The target is a homolog of the E. coli HemY protein, from Enterobacteriaceae.

Target sequence: MGDRPLLWSTLGQSLMKHGEWQEATLAFRAALKQRPDAYDYAWLADALDRLHQPEEAATMRRDGLMLTLQNNNPPQ

Starting nanobody, numbered sequentially along its chain: QVQLQESGGGLVQAGGSLRLSCVASGRIGNLPFAVWFRQAPGKERKFVAAILFRYEFYAESVKGRFTISRDNAKNTVHLQMNSLKPEDTAVYYCHSKGGPTRINYWGKGTQVTVSS

This is the structural model for those sequences.
Amino acid sequence: MGDRPLLWSTLGQSLMKHGEWQEATLAFRAALKQRPDAYDYAWLADALDRLHQPEEAATMRRDGLMLTLQNNNPPQ
Amino acid sequence: QVQLQESGGGLVQAGGSLRLSCVASGRIGNLPFAVWFRQAPGKERKFVAAILFRYEFYAESVKGRFTISRDNAKNTVHLQMNSLKPEDTAVYYCHSKGGPTRINYWGKGTQVTVSS
């Protein structure tokens, strides 16, 4: 239970709510290491923007987009 | 039951405009991620435009002509399609990911037909 990527993502979102941008990036990276997910890429990018790292933020957003495009198999 | 429903498709002459909408039915919350795909008959489904949080992305073939936007108050995503061309003819599908477990949702598609 403690190593589920959603737990890391939830921690990161709480850290974002409290303005702890650097710590939020650590939590979102931990989530992404366990399971790549477009939500966590987008959250990480927002945290990186708050840390004034716009080039890395843009890279993370593109990674999230690419992941979304790879998962484009709708139910038939 | 949660579903995505596209609307706004139809028949339009080349050079015309259409505005597609993708509305979440049920209680899936906001649509922070939304992607429009399109599929012409006999072809693979292709990316058109995406909005991830507030950032917009476009396929090269539609840049400058199409605009994606989101209205969080209405759980709706729009695709404004201007300067339409016959090659834009396709079924347009909305895709999103939502809820606490981040479930993928797809609409059933809306037909866009652009006549020359």

All structures and binding changes described here are computational predictions, and none has been checked by measurement.

The first design carries F33→G in the binder's CDR1 and is predicted to bind far more weakly than the starting nanobody. The original phenylalanine rests against target A38, Y39 and A42. With glycine, no reliable bound arrangement emerges. Removing the ring and loosening the backbone could both contribute. The starting nanobody remains the current lead.

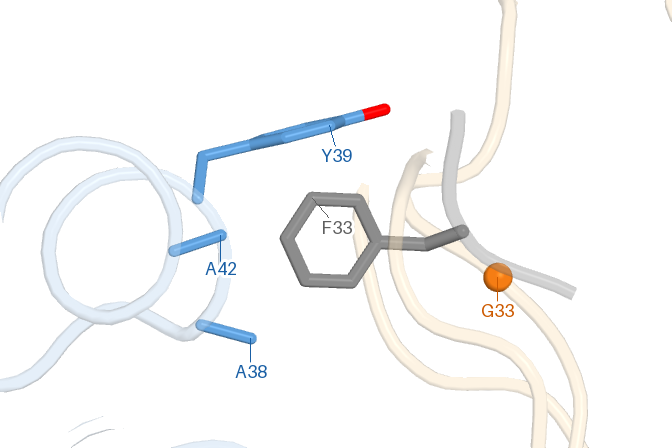
F33→G, with the old side chain in gray, the new residue in orange and target A38, Y39 and A42 in blue. Here and below, any dashes link polar atoms that lie close in one sampled model; a bond that most other predictions lack is treated as absent in the text.

If F53→Y goes ahead in CDR2, the current lead is expected to be much the better binder. Binder F53 lies against A42, W43 and D46 on a target helix, whereas the tyrosine design cannot be placed with confidence. Tyrosine adds only a hydroxyl, which suggests that this site tolerates extra length or polarity poorly.

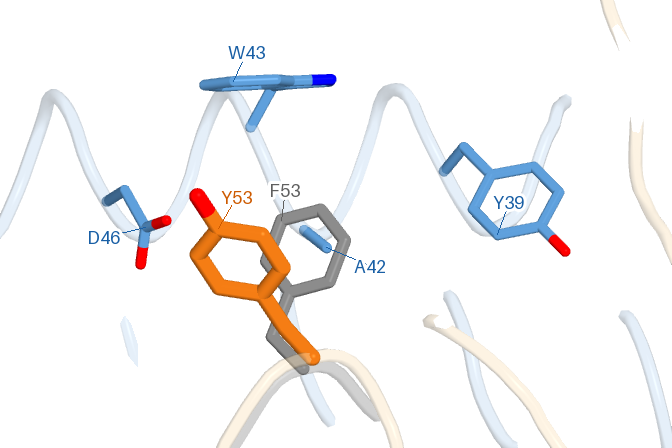
F53→Y beside target Y39, A42, W43 and D46.

Consider F33→P. Relative to the current lead, predicted affinity is sharply lowered. The ring that met target A38, Y39 and A42 is gone, and the modelled complex is uncertain. Since flexible glycine and rigid proline both fare badly, loss of the aromatic surface is the simplest shared explanation, though either could also distort CDR1.

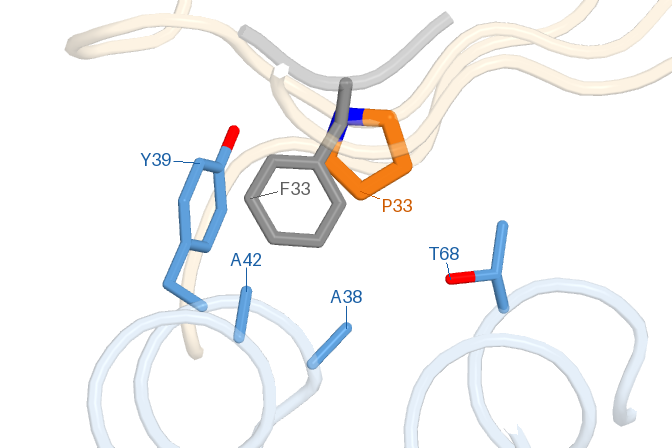
F33→P with target A38, Y39, A42 and T68.

For Y55→D in CDR2, the computed result is much weaker binding. The tyrosine hydrogen-bonds to target D49 and leans on target R61, while the aspartate design has no convincing position on the target. A short carboxylate probably cannot replace either interaction, and it may be repelled by D49.

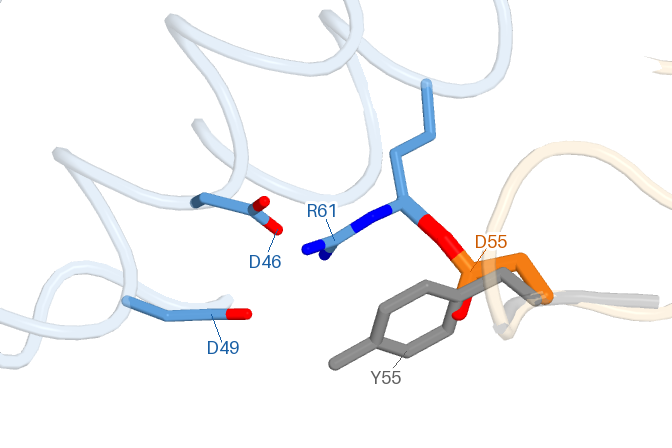
Y55→D near target D46, D49 and R61.

Applied to CDR3, P100→V is predicted to benefit binding. Both proline and valine only graze target L6, so the local contacts do not explain the gain. Elsewhere, binder L52 shifts from target L65 to A42, binder F53 picks up target Y39, and binder R102 settles against target D37, while binder F33 loses target A42. Releasing proline's backbone constraint may allow this adjustment. The design becomes the current lead.

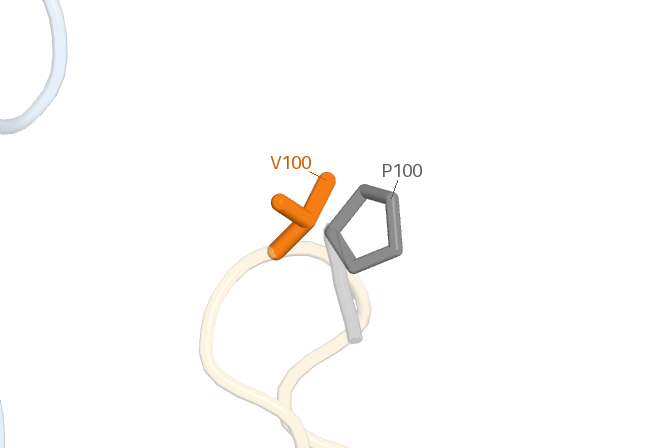
P100→V, with no target residue close enough to be drawn.

The next design adds L31→E in CDR1 and is predicted to underperform the current lead. Leucine has no consistent target contact, and glutamate only brushes target Y39. Binder R54 gains a salt bridge to target D46, and binder R45 and W106 reach target N72 and N71, respectively. These added contacts do not account for the decline, and the mutation is dropped.

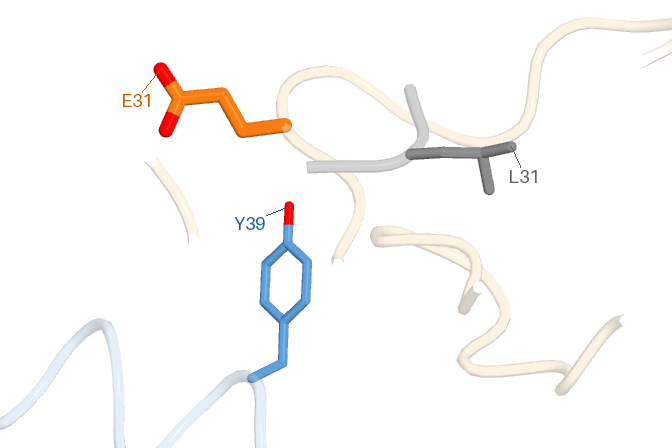
L31→E near target Y39, with the old binder laid onto the new pose.

With L31→F instead, the current lead is expected to be roughly matched as a binder. Neither leucine nor phenylalanine engages the target steadily, so exchanging one hydrophobic side chain for another plausibly changes little at the interface. The binder keeps L31.

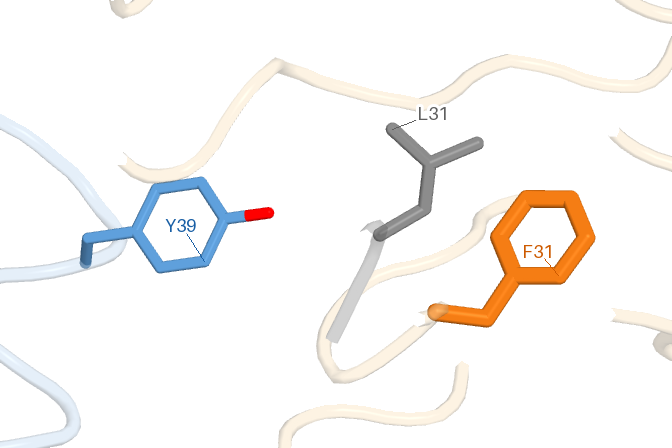
L31→F shown with target Y39.

Consider R102→D in CDR3. Modelled affinity falls far below that of the current lead. The arginine forms salt bridges with target D37 and D40, hydrogen-bonds to target S9, and lies along target L6, D37 and Y39. Aspartate yields no dependable complex, probably because it lacks that reach and brings a negative charge to an acidic patch.

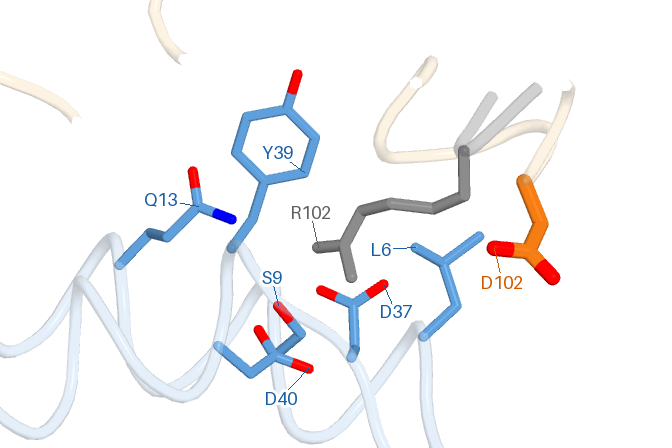
R102→D among target L6, S9, Q13, D37, Y39 and D40.

The computed outcome for R102→E is much weaker binding. Glutamate is longer than aspartate, but this design also lacks a trustworthy pose. The extra length apparently cannot compensate for replacing the positive partner of target D37 and D40 with another acid. Binder R102 stays.

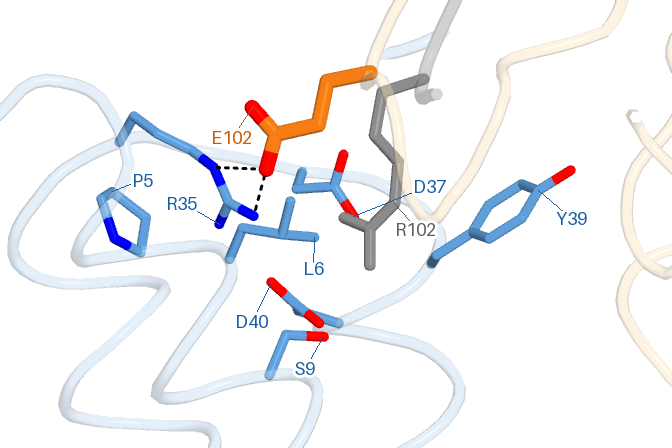
R102→E with surrounding target residues, including L6, S9, R35, D37, Y39 and D40.

In CDR2, A50→V is predicted to be detrimental to binding. Alanine lightly touches target L65, whereas valine sits against target T68. Binder R54 gains salt bridges to target D46 and D49, but binder F47 loses target L65 and binder Y55 loses its hydrogen bond to target D49. The branched side chain may push its neighbors out of useful positions, at a cost the new salt bridges do not repay. The current lead is unchanged.

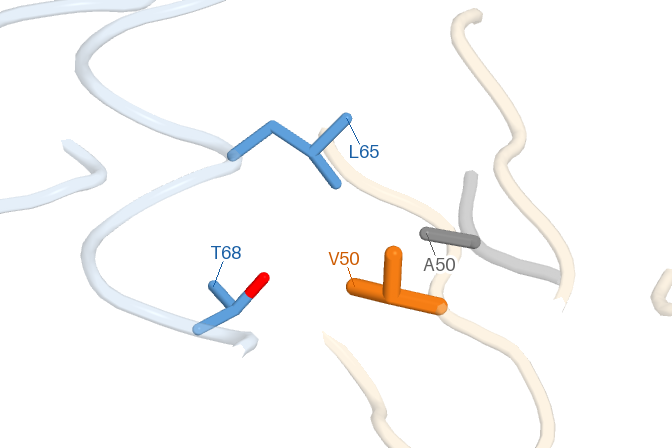
A50→V beside target L65 and T68.

This design carries F53→Y, now alongside P100→V, and is predicted to fall far short of the current lead. In this background the phenylalanine contacts target Y39 as well as A42, W43 and D46. Tyrosine again leaves the binding arrangement unresolved, supporting the inference that a hydroxyl at the ring's tip does not suit the site.

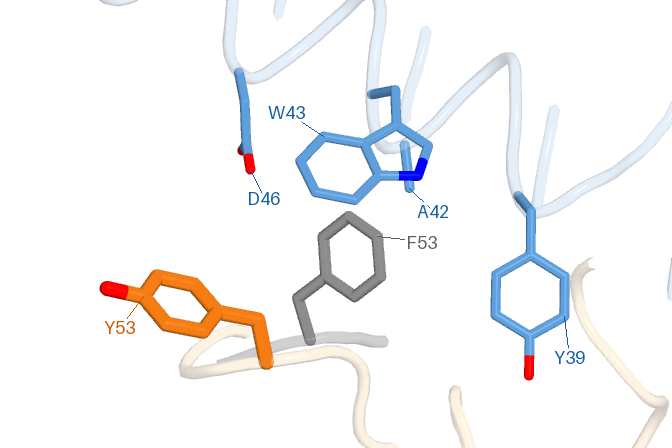
F53→Y near target Y39, A42, W43 and D46, with the variant laid onto the earlier design's pose.

If P32→R goes ahead in CDR1, the current lead is expected to be outperformed. Proline rests on target Y39, while arginine only skims target Y39 and W43. Binder R54 also gains a salt bridge to target D46. That bridge may help, but it appeared in the less favorable L31→E and A50→V designs too, so the contacts explain the gain only in part. P32→R joins P100→V in the current lead.

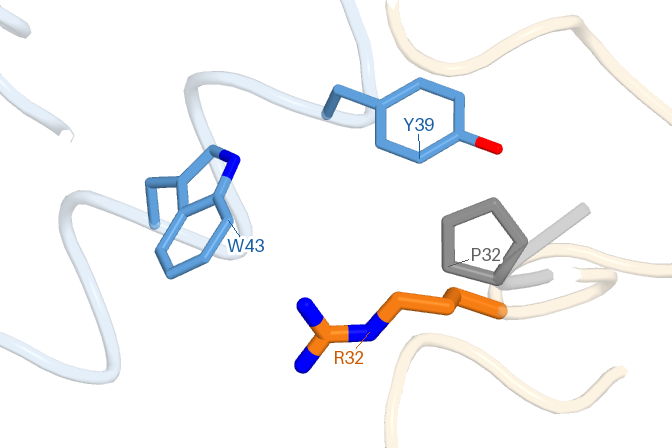
P32→R beside target Y39 and W43.

Consider G99→W in CDR3. Relative to the current lead, predicted affinity is lowered. Glycine scarcely reaches target Y39, while tryptophan presses against target Y39 and W43. Binder Y55 gains a hydrogen bond to target R61, but F37 in the binder's framework loses target L69. The bulky ring, or the loss of glycine's backbone freedom, may cost more than the new packing provides. The mutation is not kept.

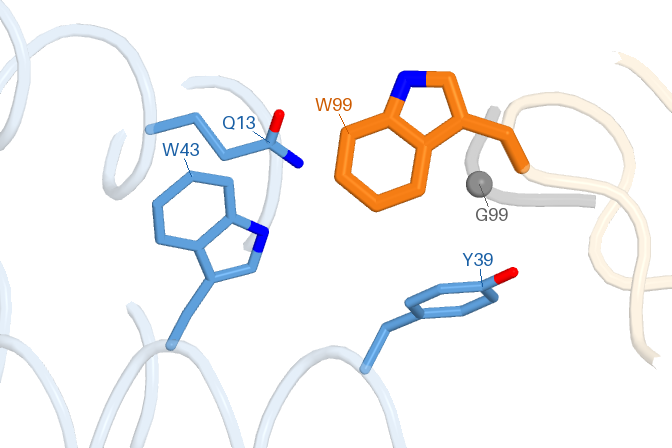
G99→W with target Q13, Y39 and W43.

For F53→V, the computation gives tighter binding. Phenylalanine in the current lead contacts target Y39, A42 and W43, and valine retains the latter two. Binder R32 now rests on target W43. Binder R54 closes against target D46 and trades one nearby positive charge, target R61, for another, target R50. Binder F37 and L52 lose target L69 and A42, respectively. Taken with the tyrosine results, this suggests that a compact nonpolar side chain lets the neighboring residues fit the helix better. F53→V is carried into the current lead.

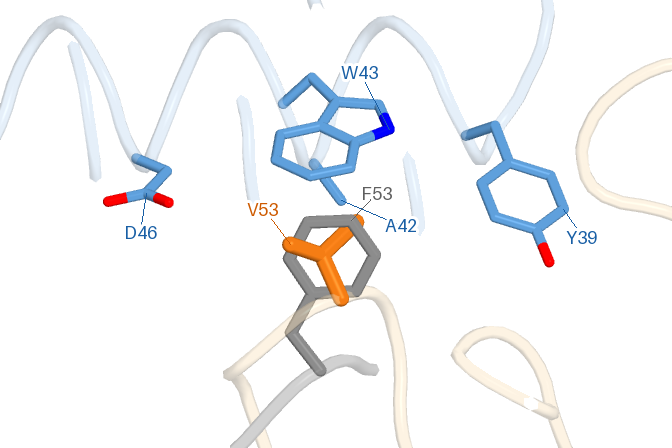
F53→V beside target Y39, A42, W43 and D46.

Applied to this updated binder, G99→W is predicted to be strongly detrimental. Glycine makes only glancing contact with target Q13 and Y39, whereas tryptophan lies against target L6, S9 and Y39. Binder L52 gains target A38 and A42, and binder V53 gains target Y39. However, binder R32 loses target W43, binder F33 loses its packing against target Y39, and binder K97 loses its salt bridge to target D37. In both backgrounds, tryptophan seems to make room for itself at the expense of existing interactions. Glycine stays.

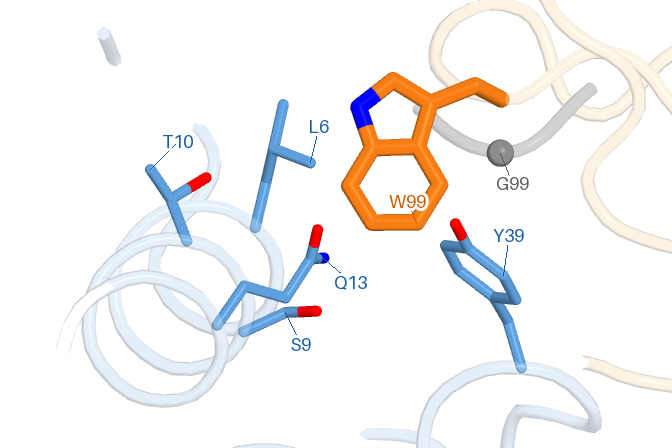
G99→W near target L6, S9, T10, Q13 and Y39, with the old binder laid onto the new pose.

The design carrying R102→I is predicted to underperform the current lead by a wide margin. Isoleucine cannot reproduce arginine's salt bridges to target D37 and D40 or its hydrogen bond to target S9, and no credible complex is found. Because a neutral residue fails as the acids did, repulsion is unlikely to be the whole explanation. The site probably needs arginine's positive charge, reach and hydrogen bonding.

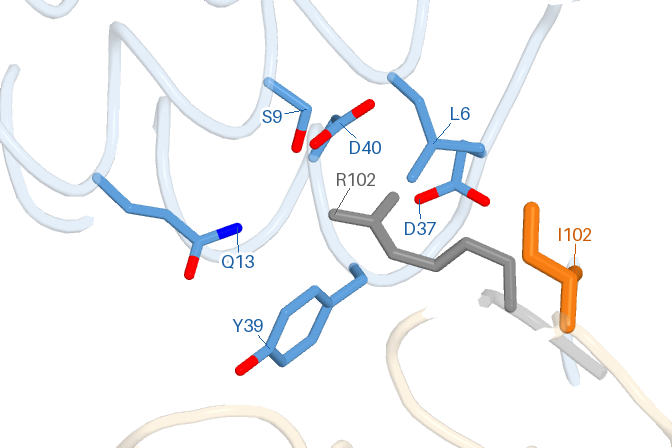
R102→I among target L6, S9, Q13, D37, Y39 and D40.

The best design overall is P32→R/F53→V/P100→V. It is predicted to bind far better than the starting nanobody, with moderate confidence in the modelled interface.

Final sequence: QVQLQESGGGLVQAGGSLRLSCVASGRIGNLRFAVWFRQAPGKERKFVAAILVRYEFYAESVKGRFTISRDNAKNTVHLQMNSLKPEDTAVYYCHSKGGVTRINYWGKGTQVTVSS

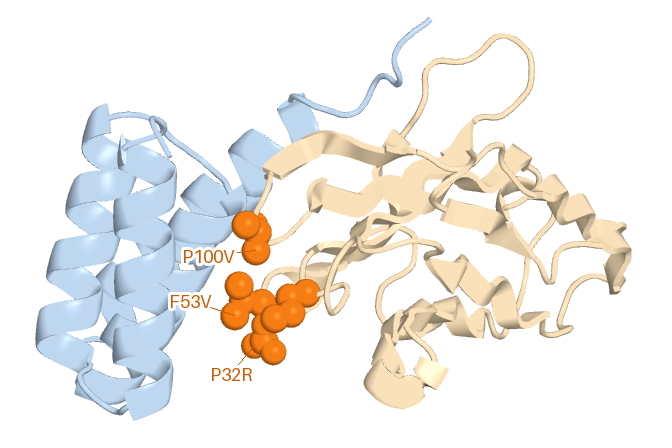
The final complex, with the target in pale blue, the binder in pale orange and the side chains of P32→R/F53→V/P100→V as orange spheres.

The predictions favor a binder that meets the target's acidic patch with long, positive side chains. Binder R102 pairs with target D37 and D40, and binder K97 also pairs with D37. Both lie against target Y39, as does binder F33, whose aromatic ring appears worth preserving. Against target A42 and W43, binder position 53 does best with compact, nonpolar valine. Binder Y55 supplies packing against target R61 and a hydrogen bond to target D49, while binder R54 pairs with target D46. Arginine at binder position 32 and valine at 100 are favored over proline, possibly through indirect effects.

The rest of the modelled interface is largely hydrophobic, with binder F47 on target L65 and L69, binder F57 on target R61 and L65, and binder W106 along target N73 to P75. These positions were not varied, so their importance is inferred from contacts alone.

The predictions disfavor acids at binder positions 31, 55 and 102, isoleucine at 102, glycine or proline at 33, and tyrosine at 53. They also favor keeping binder A50 and G99 small, since the larger residues tried there gain contacts of their own while disrupting others.